Side-chain replacements in a minibinder against a hemerythrin domain

A tryptophan stood out among the histidines, arginines and nonpolar residues on the helical face of the target, a hemerythrin HHE cation binding domain protein from Alphaproteobacteria. The 67-residue binder met this face with two helices and a trailing loop. All structures and effects on binding described here were computed, and none was measured.

Target sequence: MTVTLIDETKRPKAPPIPGATEEHRQRGRHLAAMHRIHMRELDRVRSLIIQIETGNAAPTALGAAVDQLQMTQNYKAFGTLCGHECRALTWHHTSEDNDIFPILRANGTYGLRAVLDQLAAEHKIVHELLENLWEKAQAIHANPGPETLAPLRKTFDTLDAVIRSHFGYEETQLEEALGFYNAL

Starting binder: MSEKEKEFFKLSREIYKKFLKAYDSSSDDDDEEFEKAVEKFMKDMRSLYKEFKRYNDEFSEFSEFLR

This is the structural model for those sequences.
């Protein structure tokens, strides 16, 4: 299956590690627990997008003034939450690239290093999407409205699809190595 | 990577480890315990961001995020 910016059919797979135990794999599943934090935050961002889109549907004259104040607050809250999660995800991947992956590269086989190379390449794609999303979050904070929301929604949908694919690949391929080499 | 950037990632890794320890101590069936662990993690990370905001220019990939 191909997600927009990633060809999932060309992803290498990590070979089994001789001597790895279920306890190693169980510890490696801590990565999925860490990823759940980010998935919950992305779900909150999507909920705000839906709330903003729904709130544009039907104002009354008095309700329009109140709705406009609420929508301005919702756009600003959205920009703030987006910005925080962009930073959190960037730091998560930078920690992997600078702390976790070097441990795995130093101890792992050629096959594991091929997976790490693919993951590092995907981090660059994700980073570009996060920078783009950050710029659009700044734009919506400065000029709240449907004109700034539409391009942000497009970038967010792409990021959400790419992140879910990336997390799934990382979780399945690094579980054993993360535990075996005690990299978490 | 600068010394402040290295320090930040070391401290963030400690916050992740505290989350994982809380996660391992909770029952698999207890979503309320998991939610508490997530809230603690988010609070600790926000505090870390605030502490390091003044060093933002020393970060290779985050220089504009907290401005």
């Amino acid at each position: 299956m191909t997600v927009t910016l990633i060809d999932e059919t060309k992803r290498p797979k990590a070979p089994p590690i001789p001597g790895a135990t279920e306890e190693h794999r169980q510890r490696g599943r801590h990565l999925a627990a860490m990823h759940r934090i980010h998935m919950r935050e992305l779900d909150r961002v999507r909920s705000l997008i839906i709330q903003i889109e729904t709130g544009n549907a039907a104002p009354t004259a008095l309700g329009a003034a109140v709705d406009q104040l609420q929508m301005t607050q919702n756009y600003k809250a959205f920009g703030t939450l987006c910005g925080h999660e962009c930073r959190a995800l960037t730091w998560h991947h930078t920690s992997e690239d600078n702390d976790i992956f070097p441990i795995l590269r130093a101890n792992g086989t050629y096959g594991l290093r091929a997976v790490l190379d693919q993951l590092a390449a995907e981090h660059k794609i994700v980073h570009e999407l996060l920078e783009n999303l950050w710029e659009k979050a700044q734009a919506i904070h400065a000029n709240p409205g449907p004109e700034t929301l539409a391009p942000l929604r497009k970038t967010f949908d792409t990021l959400d699809a790419v992140i879910r694919s990336h997390f799934g690949y990382e979780e399945t391929q690094l579980e054993e190595a993360l535990g075996f080499y005690n990299a978490l | 990577m600068s010394e402040k950037e290295k320090e930040f990632f070391k401290l963030s890794r400690e916050i992740y480890k505290k989350f994982l320890k809380a996660y391992d101590s909770s029952s698999d069936d207890d979503d309320e315990e998991f939610e508490k662990a997530v809230e603690k993690f988010m609070k600790d990370m926000r505090s870390l961001y605030k502490e390091f905001k003044r060093y933002n220019d020393e970060f290779s990939e985050f220089s504009e995020f907290l401005r």

1. The D24I, F62L variant was predicted to bind far worse and was dropped. The binder's Asp24 had hydrogen-bonded to the target's His30, which isoleucine's side chain cannot do. Its Phe62 had rested on the target's Thr90, with a backbone hydrogen bond to Arg87. The variant could not be placed reliably, and neither replacement could be blamed alone.

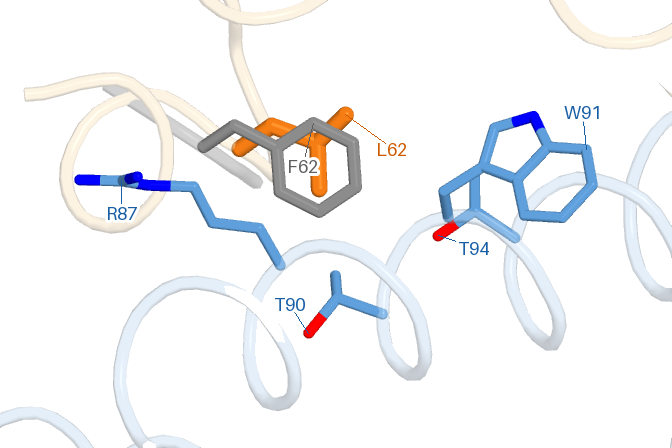
F62L beside the target's Arg87, Thr90, Trp91 and Thr94, with the old side chain gray, the new one orange and target residues blue. Only one of the repeated predictions is pictured each time, with dashes for its possible hydrogen bonds; the text follows the consensus of the predictions, so the two can differ.

2. Upon F34V and Y49Q, the complex was predicted to form less readily. The binder's Phe34 had leaned on the target's Arg36, which the shorter valine only grazed. Tyr49 had brushed the target's His84, Arg87 and Ala88, and glutamine no longer reached His84. The binder shifted, losing Phe62's backbone bond and Phe65's contact with the target's Trp134, so smaller side chains may have loosened the fit at a distance.

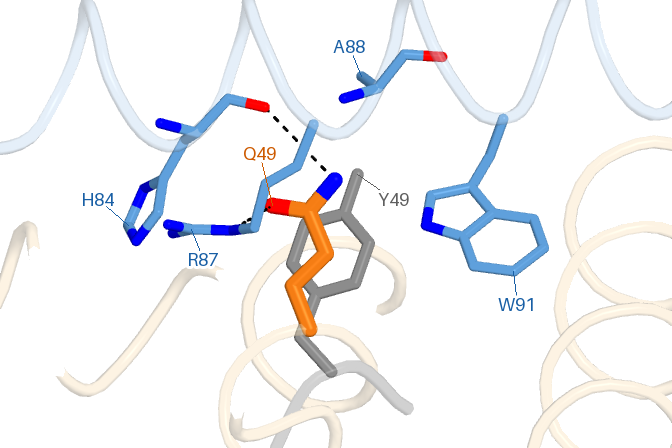
Y49Q beside the target's His84, Arg87, Ala88 and Trp91.

3. With Y16A and L20N in the binder, predicted binding worsened sharply. Tyr16 had lain against the target's Met34 and hydrogen-bonded to its His38, while Leu20 covered its His30 and Met34. No dependable arrangement emerged. Together the replacements removed much of the binder's cover for that methionine, a plausible cause.

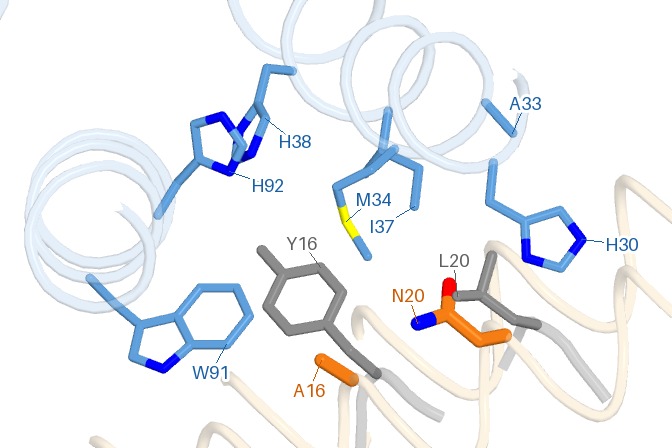
Y16A and L20N near the target's His30, Met34, His38 and Trp91.

4. Introduced into the binder, F41I and E64I gave a badly compromised predicted affinity. Phe41, on the second helix, had pressed against the target's Ile37, whereas Glu64 in the loop only skimmed the target's Trp134. The variant's position was uncertain. Losing the ring seemed the likelier cause, since isoleucine is hydrophobic too but shorter and branched near the backbone.

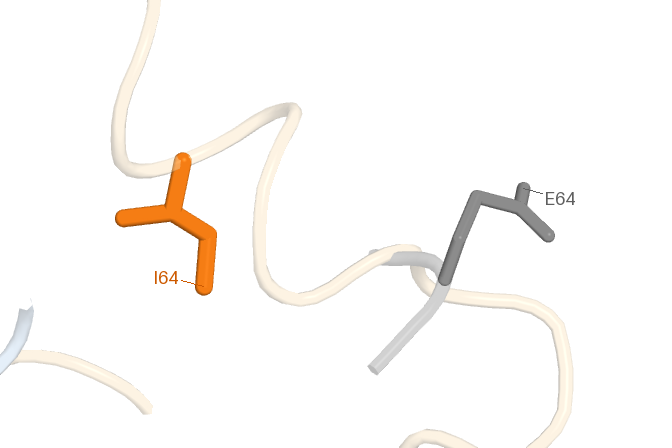
E64I, with the variant laid onto the earlier design's pose and no target residue near enough to draw.

5. The binder carrying F19K, Y23S and F65V was predicted to bind far more weakly than the best design so far. Phe19 had covered the target's Ala33 and Ile37, Tyr23 its Ala33, and Phe65 its Gly83, His84, Arg87 and Trp134. No convincing complex remained. A charge at 19 and a small polar group at 23 probably suited the nonpolar patch poorly, though neither was tested alone.

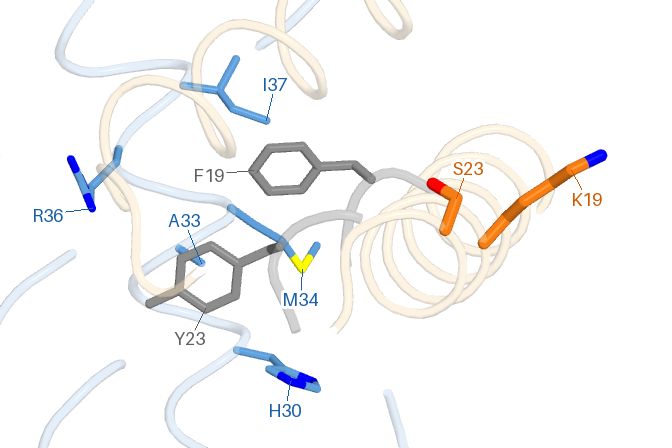
F19K and Y23S near the target's Ala33, Met34 and Ile37, with the variant laid onto the earlier design's pose.

6. In the F9Y, F34I, E35K variant, predicted recognition of the target was far poorer. Phe9 had sat against the target's Trp91, Phe34 against its Arg36, and Glu35 had formed a salt bridge with its Arg40. The model found no trustworthy placement. Lysine at 35 would face a like charge, but the added hydroxyl at 9 or the lost ring at 34 could also have contributed.

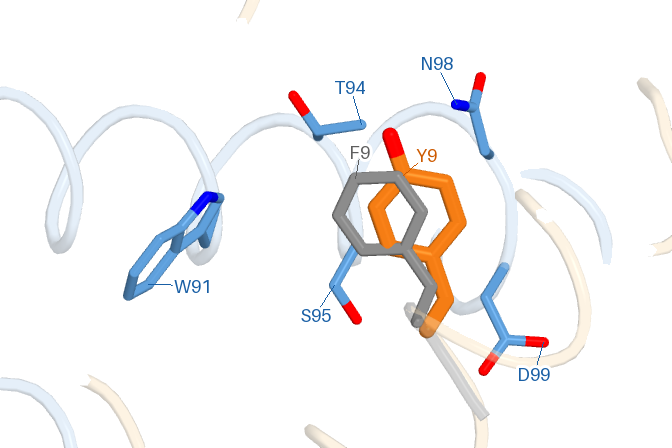
F9Y beside the target's Trp91, Thr94, Ser95, Asn98 and Asp99.

7. The F9Q, Y49L variant was dropped, as it was expected to bind worse. Glutamine replaced the ring that met the target's Trp91, and leucine the ring at the edge of its His84, Arg87 and Ala88. Both sites may prefer a flat aromatic partner, but with the docking uncertain, this remained an inference.

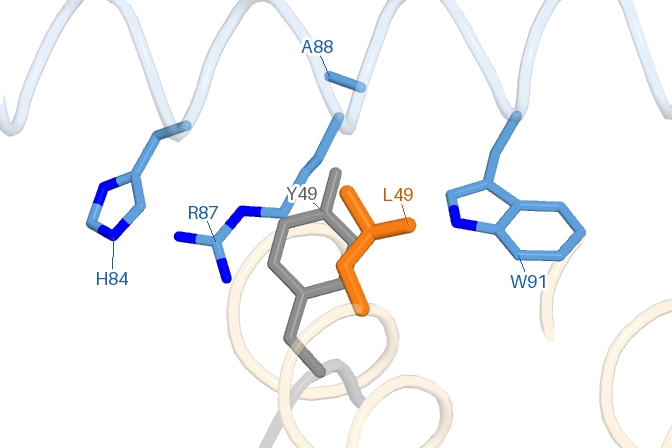
Y49L beside the target's His84, Arg87, Ala88 and Trp91.

8. Upon E35D and E61D, the modelled complex formed about as readily as before. Although one carbon shorter, Asp35 kept the salt bridge to the target's Arg40, suggesting that charge mattered more than reach. Glu61 had only brushed the target's Thr90, His127 and Glu131, and aspartate still grazed Thr90. The starting design remained the best so far.

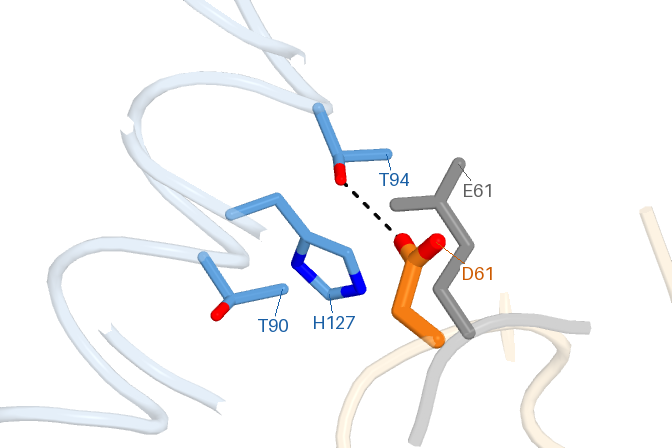
E61D near the target's Thr90, Thr94 and His127.

9. With E35D, F62L and F65K, predicted binding held about steady. Asp35 again paired with the target's Arg40. Lys65 made no lasting contact, but the binder shifted, and Leu62 left the target's Arg87 and Thr90 to take over Trp134. The binder's Arg13 gained a salt bridge to the target's Asp99, and its Tyr16 a hydrogen bond to the target's His92, perhaps offsetting the losses. The variant was not kept.

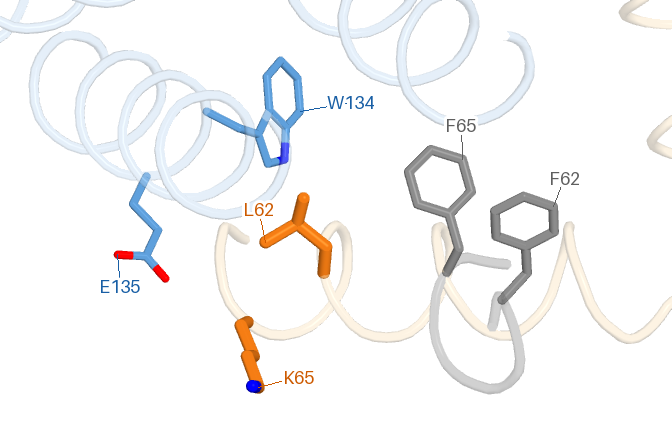
F62L and F65K near the target's Trp134 and Glu135, with the old binder laid onto the new pose.

10. Introducing F34W, E35D and Y49V greatly compromised the predicted affinity and left no reliable complex. Because Asp35 had been tolerated in other company, suspicion fell on its partners. Tryptophan may have been too bulky beside the target's Arg36, or valine too short to reach its His84, Arg87 and Ala88.

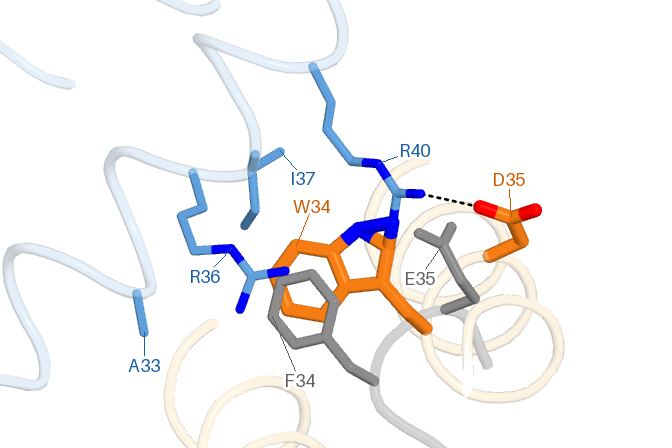
F34W and E35D beside the target's Ala33, Arg36, Ile37 and Arg40.

11. Evaluated with R13E and E35I, the binder was predicted to bind much more weakly than the best design so far. Arg13 had only grazed the target's Leu184, but glutamate there would bring negative charge near the target's Asp99. Isoleucine at 35 could not keep the salt bridge to the target's Arg40. Either might explain why no clear binding mode survived.

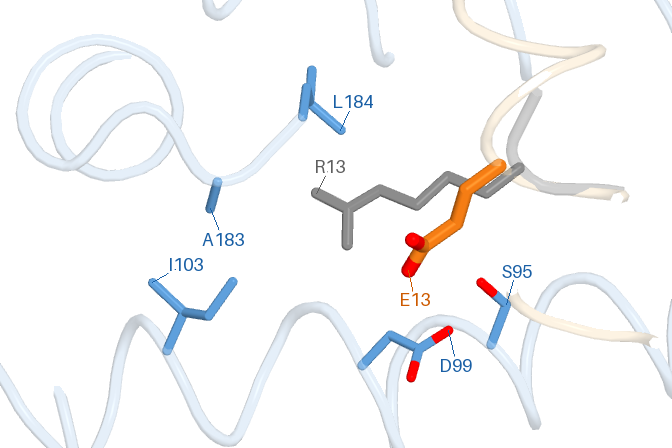
R13E near the target's Ser95, Asp99 and Leu184, with the variant laid onto the earlier design's pose.

12. In the F8Y, Y16Q, V38A variant, predicted recognition was far better, making it the best design so far. Phe8 had made no lasting contact, whereas Tyr8 settled against the target's Trp91. Gln16 stayed on the target's Met34 without the hydrogen bond to its His38, and Ala38, like valine, only brushed the target's Ile37. The binder moved, bringing Ser12 onto the target's Trp91, Phe19 onto its Met34, and Asp31 into a salt bridge with its Arg36. Asn56 and Phe62 gave up their hydrogen bonds to the target's Arg87. Smaller side chains at 16 and 38 may have allowed the helices to reseat, but all three replacements were carried forward without separate credit.

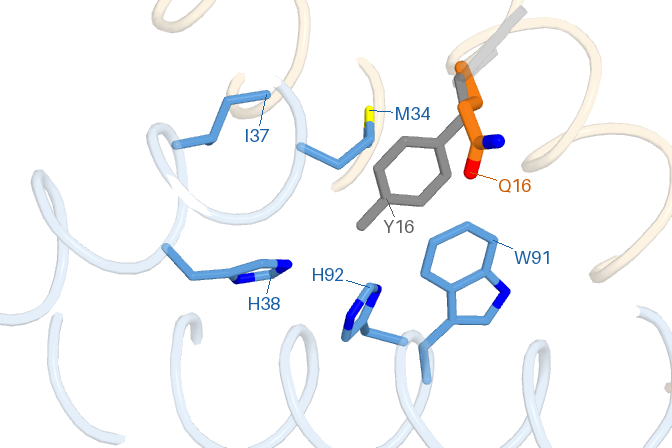
Y16Q beside the target's Met34, Ile37, His38, Trp91 and His92.

13. The E64R, F65Y variant brought no clear predicted gain or loss and was not kept. Position 64 lost its backbone hydrogen bond to the target's Trp134. Phe65 had spread over the target's Cys86, Arg87, Thr90, Leu130, Glu131 and Trp134, whereas tyrosine retained only Trp134. Possibly in compensation, the binder's Phe34, Glu35 and Phe62 gained packing with the target's Ile37, Arg40 and His127, respectively.

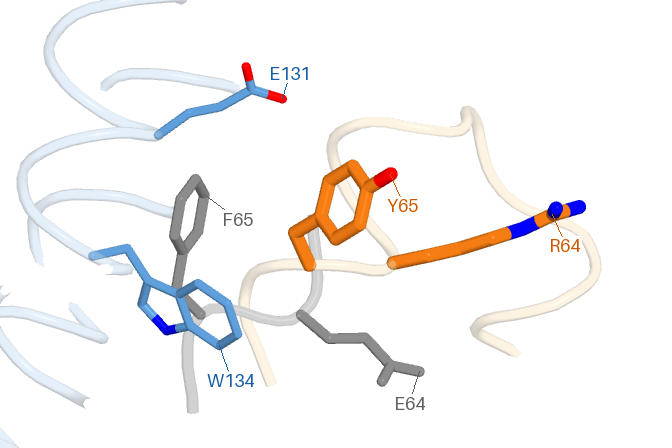
F65Y and E64R near the target's Glu131 and Trp134, with the old binder laid onto the new pose.

14. Upon E35D, A38M and E39A, the complex was predicted to form far less readily. Glu35 had paired with the target's Arg40 and Arg44, but aspartate reached only Arg40, and Ala39 abandoned a further salt bridge to Arg44. Met38 pressed into the target's Ile37, Arg40 and Glu41. The binder shifted, its Ser12, Met42 and Arg46 losing their packing with the target's Trp91, Ile37 and His84, respectively. Methionine may have acted as a wedge, though the lost charge pairs could matter as much.

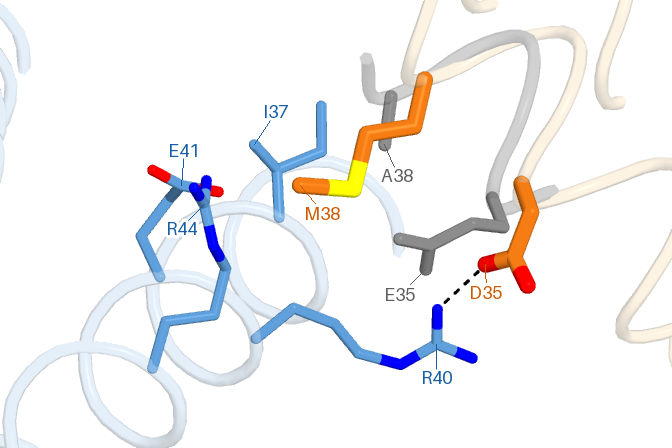
A38M and E35D beside the target's Ile37, Arg40, Glu41 and Arg44.

15. With F19L and Y49R, predicted binding worsened greatly, and the placement became doubtful. Phe19 had spanned the target's Ala33, Met34 and Ile37, a patch that leucine would probably cover less fully. Tyr49 had rested on the target's Arg87, where a second arginine would risk repulsion.

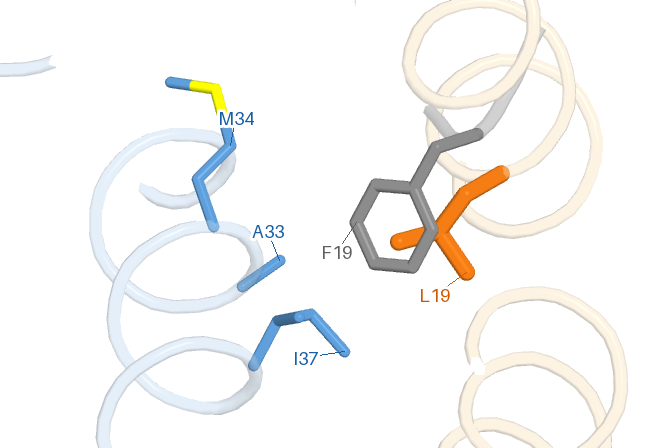
F19L beside the target's Ala33, Met34 and Ile37.

16. Introduced together, M1V and A38E severely compromised the predicted affinity. Met1 had hardly reached the target's Asn98, so position 38 was the stronger suspect. No credible complex formed, perhaps because glutamate put a longer, charged side chain against the target's nonpolar Ile37.

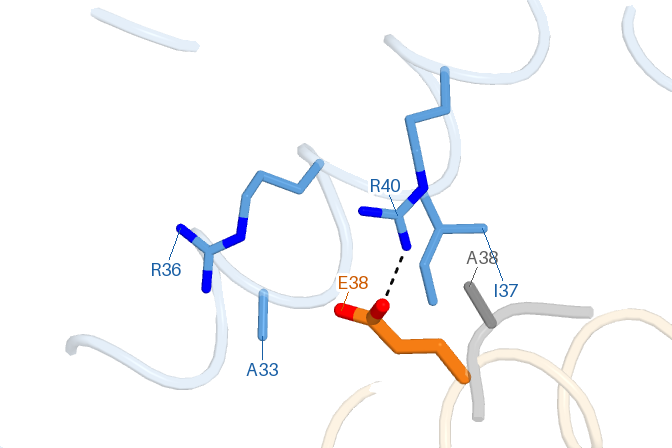
A38E beside the target's Ala33, Arg36, Ile37 and Arg40.

17. The binder with S12G and Y49F was predicted to bind more strongly than the best design so far and replaced it. Ser12 had lain against and hydrogen-bonded to the target's Trp91, which glycine only skimmed. Phe49 extended tyrosine's contact with the target's Arg87 to His84, Ala88 and Trp91. The binder's Phe9 also gained the target's Ser95, and its Met42 the target's Ala88. Removing the hydroxyls may have permitted closer packing around the tryptophan, though neither replacement was isolated.

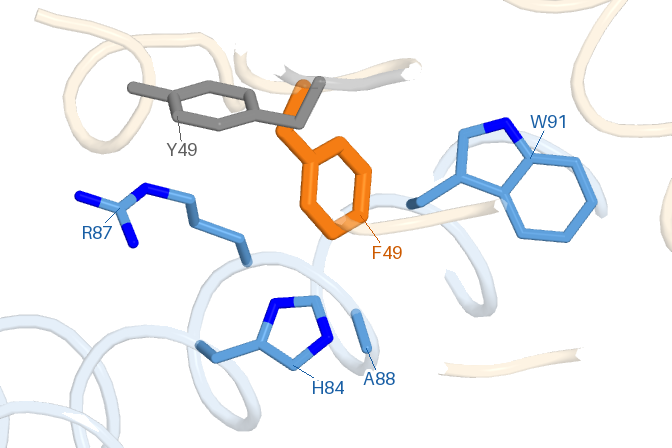
Y49F beside the target's His84, Arg87, Ala88 and Trp91.

Variant 17 was the best overall, carrying F8Y, S12G, Y16Q, V38A and Y49F. It had a confidently modelled interface and was predicted to bind far better than the start.

Final binder: MSEKEKEYFKLGREIQKKFLKAYDSSSDDDDEEFEKAAEKFMKDMRSLFKEFKRYNDEFSEFSEFLR

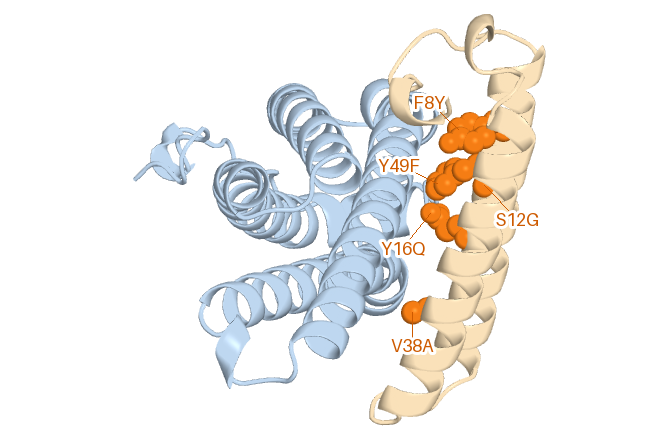
The final complex, with the target pale blue, the binder pale orange and the side chains that differ from the start as orange spheres.

Because the replacements came in groups, the preferences at single positions remained inferences. The predictions favored surrounding the target's Trp91 with the binder's Tyr8, Phe9, Met45 and Phe49, with little bulk at 12. They also favored covering the target's His30, Ala33, Met34 and Ile37 with Phe19, Leu20, Tyr23 and Phe41, while Gln16 reached both Met34 and Trp91. Around these patches, the favored design set Asp24 against the target's His30, acids at 31, 35 and 39 against its Arg36, Arg40 and Arg44, Phe34 on its Arg36, and Arg13 against its Asp99. The binder's loop tolerated more change.

The predictions argued against long side chains at 38, nonaromatic ones at 49, replacing the phenylalanines at 9, 19, 34 and 41, and removing or reversing the charges that paired with the target.